# Fitting a minibinder to a bacterial PTS EIIB domain

Exposed hydrophobic side chains with polar groups close around them pose an awkward problem: a binder has to cover the former without stranding the latter away from water. The site on this target, a bacterial PTS EIIB type-4 domain-containing protein, was of that kind. A helix presented methionine, leucine and isoleucine among polar neighbours, beside a loop bearing arginine and histidine.

Target sequence: MNIVLFRIDDRCIHGQIIQGWKGLEYQHIVVINDEIAKDKMSKQLQLISVPDGITVYFYNTKEIPDMIRDQAQNTRRTIILVRNVEDALLVVQNGVKVDRLNLGVMSCNSSRTHVVNNAVYVSPEELELLKQIAGMGIRVEAQGVERDTAVKLF

Starting binder, 69 residues: LRRIDGELVSSESDRRFFEEMVTFAFALEGGYLTDKEIEKIVAYLARETGRRDAAGWERLVRELVERLQ

This is the structural model for those sequences.
Amino acid sequence: MNIVLFRIDDRCIHGQIIQGWKGLEYQHIVVINDEIAKDKMSKQLQLISVPDGITVYFYNTKEIPDMIRDQAQNTRRTIILVRNVEDALLVVQNGVKVDRLNLGVMSCNSSRTHVVNNAVYVSPEELELLKQIAGMGIRVEAQGVERDTAVKLF
Amino acid sequence: LRRIDGELVSSESDRRFFEEMVTFAFALEGGYLTDKEIEKIVAYLARETGRRDAAGWERLVRELVERLQ
Repeated sequence: MNIVLFRIDDRCIHGQIIQGWKGLEYQHIVVINDEIAKDKMSKQLQLISVPDGITVYFYNTKEIPDMIRDQAQNTRRTIILVRNVEDALLVVQNGVKVDRLNLGVMSCNSSRTHVVNNAVYVSPEELELLKQIAGMGIRVEAQGVERDTAVKLF
Repeated sequence: LRRIDGELVSSESDRRFFEEMVTFAFALEGGYLTDKEIEKIVAYLARETGRRDAAGWERLVRELVERLQ
């Protein structure tokens, strides 16, 4: 796999991702999410902002080994999207090789008490999981779009 | 809904499907839908309902988007 962006985003695919990372010249998007993968309307909602010429693949988290096998020979520039830190950890634990994790959108809620930037809030539990990912040699950075300055968490 | 609206969303389930699709898309995109995104929503509504009045669907979608703003 040719992974150009591995990102956490509460909304997975939306127009701001499509536009904000165009400079990576990505051609494939992999969405890994249990609720999206099982629901036709949820998948269609992900696709409304995707321009022609970009291919989207949907997997649930139990299908991560299948995704690795299906995508093993894929040389296309690929974005991997997950909705949360738990699923990002599962991707890495299943043997996906990346050097960076992008924190794109992690919206504020009652559990997310640590502010990283205006779009990224983390809970104490999420921070511990992010430390675990960082301990695997993966650089954890908050960055909304390509033109933003990345904020390194650790 | 208007008379054209009643023809396209004549059942409660079709009306709910229409409203959910548009409302969720509007929220997903941060309160704005481009013309291309609306075109894709219209195509999906027409395909899934079997009611292929694209102009009618576009009118309904744009009216609901205006109310959501």

All structures and effects on binding described here were computed rather than measured.

The binder began with two helices against the site. From the first, Phe17, Met21 and Phe24 gathered around target Met41 and Leu45, while Leu28 and Glu29 reached the target's Arg11 to Gly15 stretch. From the second, Glu37, Lys40 and Ile41 met target Ile48, Tyr44 rested on target Gln44, and Glu48 formed a salt bridge with target Lys40. Each round made one mutation in the baseline, the best design up to that point.

## Binder Tyr44, the end of the first helix and an outlying loop

Round 1 tried Y44N, which pushed predicted binding sharply downward. Binder Tyr44 had lain against target Gln44, and with asparagine there the binder could not be placed reliably. A short amide offers much less surface than an aromatic ring, so lost packing was a plausible cause.

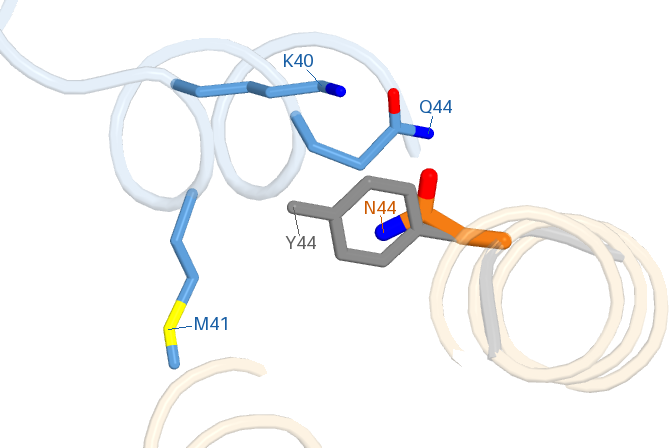
Y44N laid onto the earlier design's pose, with the old side chain in gray, the new one in orange, and target Lys40, Met41 and Gln44 in blue. Throughout, dashed lines are the polar contacts of just the one model drawn; some don't hold up in repeat predictions, and the text doesn't count them.

With L28W in round 2, modelled binding was far worse than the baseline's. Binder Leu28 had touched target Arg11 and Leu45 and hydrogen-bonded to Arg11 through its backbone. The variant gave no trustworthy arrangement of the complex. Tryptophan has the same backbone groups, so its bulky indole was the more likely obstacle.

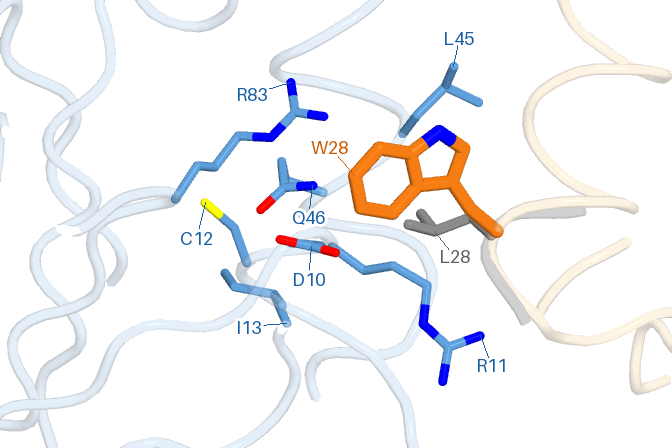
L28W among target residues including Arg11, Ile13, Leu45 and Gln46.

According to the model, E29S in round 3 likely weakened binding a great deal. Binder Glu29 had leaned on target His14 and hydrogen-bonded to the backbone of Gly15, where a target helix begins. A carboxylate suits the free backbone NH groups at such a spot. Serine was probably too short to reach, although the variant's position was too uncertain to tell.

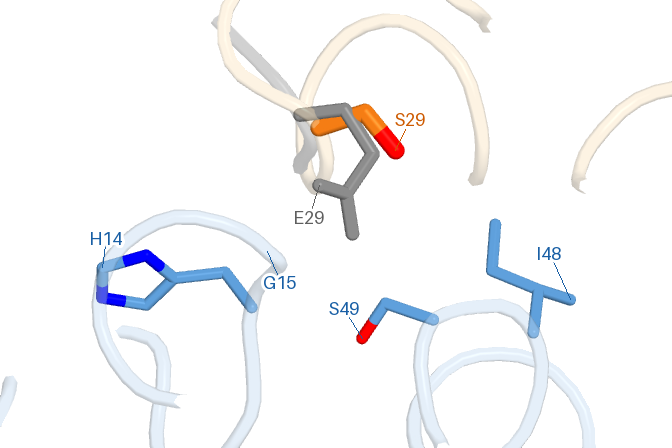
E29S laid onto the earlier design's pose, near target His14, Gly15, Ile48 and Ser49.

In round 4, E7P moved predicted binding upward and was carried forward. Binder position 7 lay in a loop and made no lasting contact with the target as either residue, though binder Glu20 now touched target Met41. Proline restricts the backbone and may have steadied the binder's fold, but the contacts gave no direct explanation.

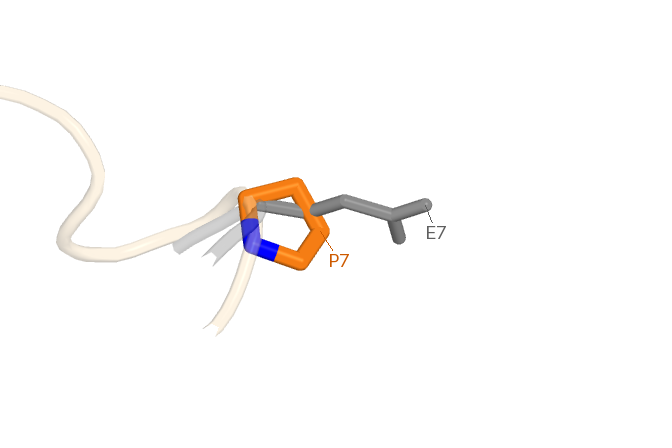
E7P, with no target residue close enough to be drawn.

Round 5 brought E29A, and expected binding fell far below that of the new baseline. No dependable placement emerged. A methyl group could not reproduce the glutamate's hydrogen bond to target Gly15 and had little to lay against His14, which presumably accounted for the loss.

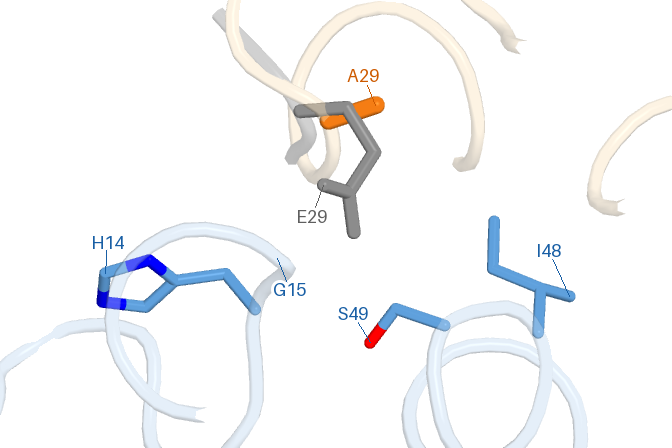
E29A superimposed on the earlier design's pose, with target His14, Gly15, Ile48 and Ser49.

The calculation indicated that E29M, in round 6, greatly diminished binding. Once more the binding mode was unresolved. Methionine has roughly glutamate's reach but is a poor hydrogen-bond acceptor, suggesting that length alone did not satisfy target His14 and Gly15.

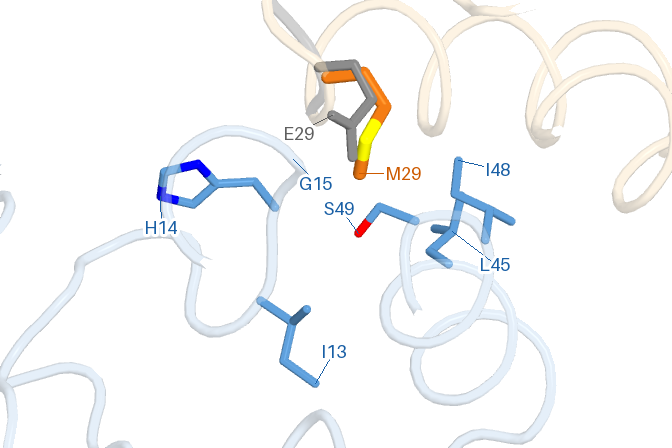
E29M laid onto the earlier design's pose, beside target residues including Ile13, His14 and Gly15.

## Along the target helix, from Met41 to Ile48

Round 7 introduced F17L, which raised predicted binding and joined E7P in the baseline. At this first-helix position, leucine touched target Met41 just as phenylalanine had. Elsewhere, binder Met21 reached target Gln44, binder Arg47 formed a hydrogen bond to the same glutamine, and binder Phe24 renewed its starting contact with Met41. The smaller side chain may have let both helices settle more comfortably.

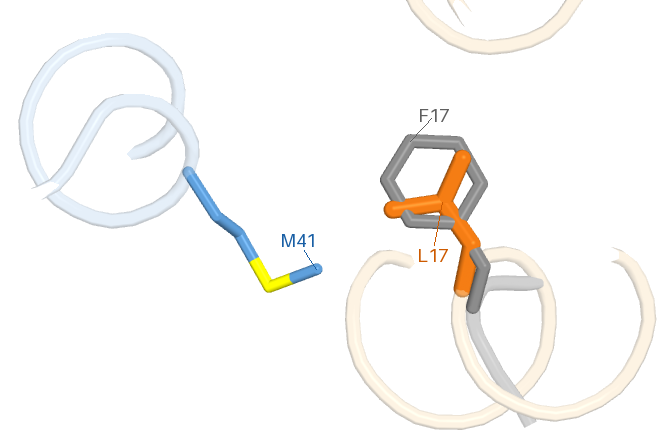
F17L beside target Met41.

For Y44L in round 8, computed binding was much poorer than the baseline's. By then binder Tyr44 touched both Met41 and Gln44 of the target, and leucine retained only Gln44. Binder Glu20 also parted from target Met41, and binder Met21 from target Gln44 and Leu45. Being hydrophobic was apparently not enough, and the broad ring seemed to help seat the neighbouring helix too.

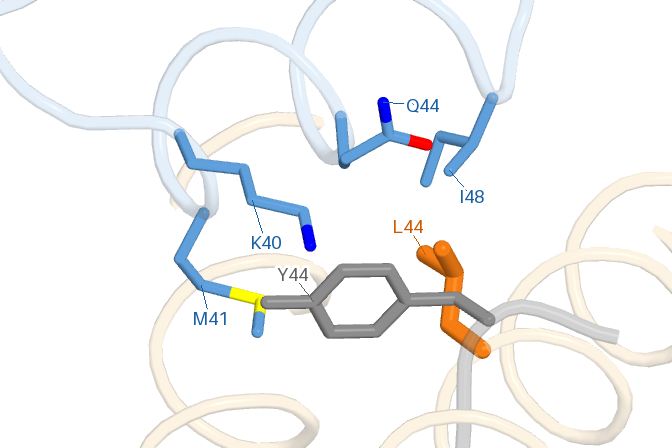
Y44L with target Lys40, Met41, Gln44 and Ile48.

By the model's account, I41M in round 9 likely reduced binding. Binder Ile41, on the second helix, had nestled against target Ile48, which methionine only grazed. The hydrogen bond from binder Arg47 to target Gln44 also disappeared. A compact, branched side chain probably made a firmer seat for Ile48 than a flexible one.

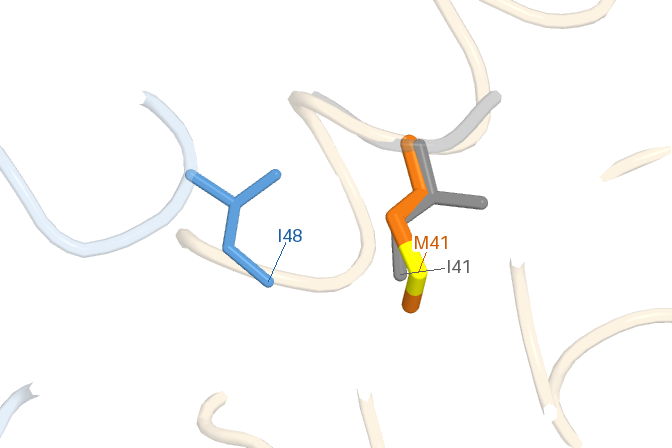
I41M next to target Ile48.

In round 10, E20V sent predicted binding downward. Both residues touched target Met41 from the binder's first helix, so the contacts left the result unexplained. Valine's lower preference for helices, or the loss of a surface charge, might have contributed.

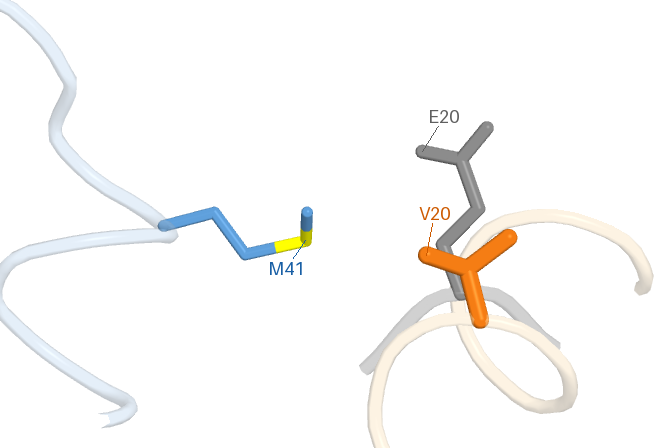
E20V next to target Met41.

With F24R in round 11, modelled binding was better than the baseline's, and the mutation was kept alongside E7P and F17L. Binder Arg24 preserved the phenylalanine's contacts with target Met41 and Leu45 and added a hydrogen bond to target Ser42. Arginine's aliphatic stem can cover hydrophobic surface while its tip donates to a hydroxyl, a combination that probably suited this mixed patch.

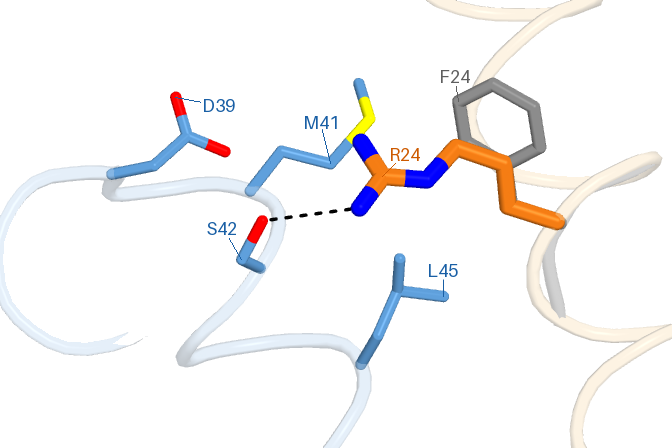
F24R with target Asp39, Met41, Ser42 and Leu45.

## The target's Arg11 loop and the surface around its Gln44

The model suggested that E29P, in round 12, severely weakened binding. Proline touched target Arg11, giving up the glutamate's hold on His14 and Gly15. Binder Leu28 lost both its packing and its backbone hydrogen bond with Arg11, while binder Glu37 exchanged packing against target Ser49 for a hydrogen bond. Like the other replacements here, proline lacked the carboxylate, and it may also have distorted the end of the helix.

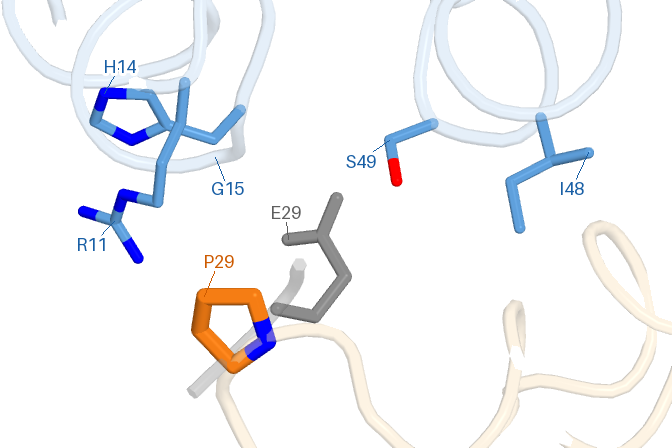
E29P with target Arg11, His14, Gly15, Ile48 and Ser49.

Round 13 tried M21F, which left predicted binding about where it was, so the baseline kept methionine. The ring maintained the contacts with target Met41, Gln44 and Leu45 and extended to Ile48. However, binder Leu17 left target Met41, binder Glu37 left target Ile48, and binder Lys40 lost a hydrogen bond to the backbone of target Leu47. The gain at the centre seemed to be offset by losses around it.

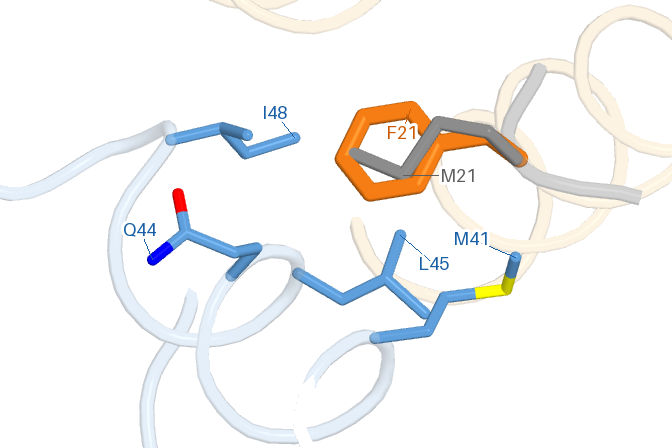
M21F among target Met41, Gln44, Leu45 and Ile48.

For R47Y in round 14, expected binding was worse than the baseline's. Binder Arg47 had hydrogen-bonded to target Gln44 from the second helix, whereas tyrosine merely brushed target Lys40. The rigid ring presumably could not bring a donor to the glutamine as the flexible arginine had.

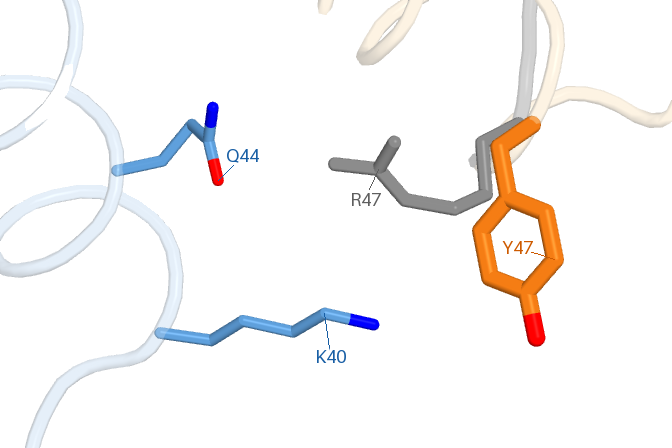
R47Y near target Lys40 and Gln44.

Going by the prediction, L28F in round 15 diminished binding substantially. Phenylalanine kept the backbone hydrogen bond to target Arg11 and the contacts with Arg11 and Leu45, but lacked the His14 contact that leucine made in this baseline. Binder Glu29 lost target His14 and Gly15 and touched Ile48 instead, while binder Ile41 came away from Ile48. Together with L28W, this suggested that aromatic bulk fitted poorly here, in this case apparently dislodging the adjacent glutamate.

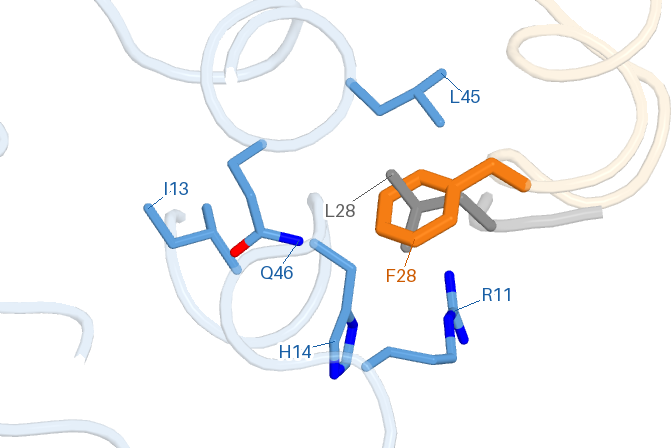
L28F with target Arg11, Ile13, His14, Leu45 and Gln46.

In round 16, Y44R drove predicted binding far downward. Arginine still lay against target Gln44, and binder Glu48 gained a hydrogen bond to that residue, but the tyrosine's contact with target Met41 was gone. Binder Leu17 also lost Met41, and binder Met21 lost target Gln44 and Leu45. The resemblance to Y44L again pointed to the ring as a support for the surrounding packing.

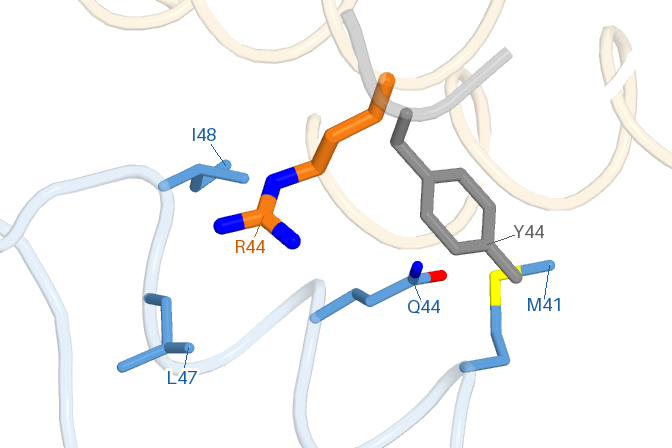
Y44R with target Met41, Gln44, Leu47 and Ile48.

## The interface as a whole

The highest-ranked design carried E7P, F17L and F24R. Its predicted binding was far better than that of the start, and its interface was modelled with confidence.

Final binder sequence: LRRIDGPLVSSESDRRLFEEMVTRAFALEGGYLTDKEIEKIVAYLARETGRRDAAGWERLVRELVERLQ

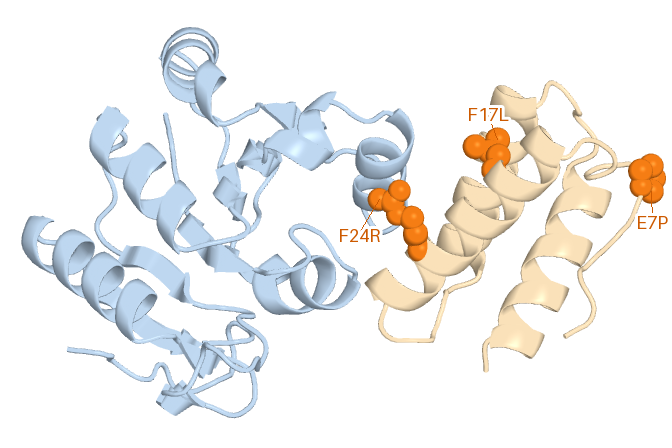
The whole final complex, with the target in pale blue, the binder in pale orange, and the side chains changed by E7P, F17L and F24R as orange spheres.

For this target, the predictions most strongly favored keeping three binder residues: Glu29, whose carboxylate reached the backbone of target Gly15; Leu28, a modest aliphatic group among target Arg11, His14 and Leu45; and Tyr44, a broad ring across target Met41 and Gln44.

Around target Met41 and Leu45, they preferred leucine to phenylalanine at binder position 17 and glutamate to valine at 20, and accepted either methionine or phenylalanine at 21. They favored branched Ile41 against target Ile48, and long hydrogen-bond donors, Arg24 and Arg47, for target Ser42 and Gln44 respectively. Away from the interface, proline was preferred at binder position 7.

The changes to avoid, as modelled, were removing the binder's carboxylate at 29, putting an aromatic at 28 and giving up the ring at 44, with smaller penalties for methionine at 41, valine at 20 and tyrosine at 47.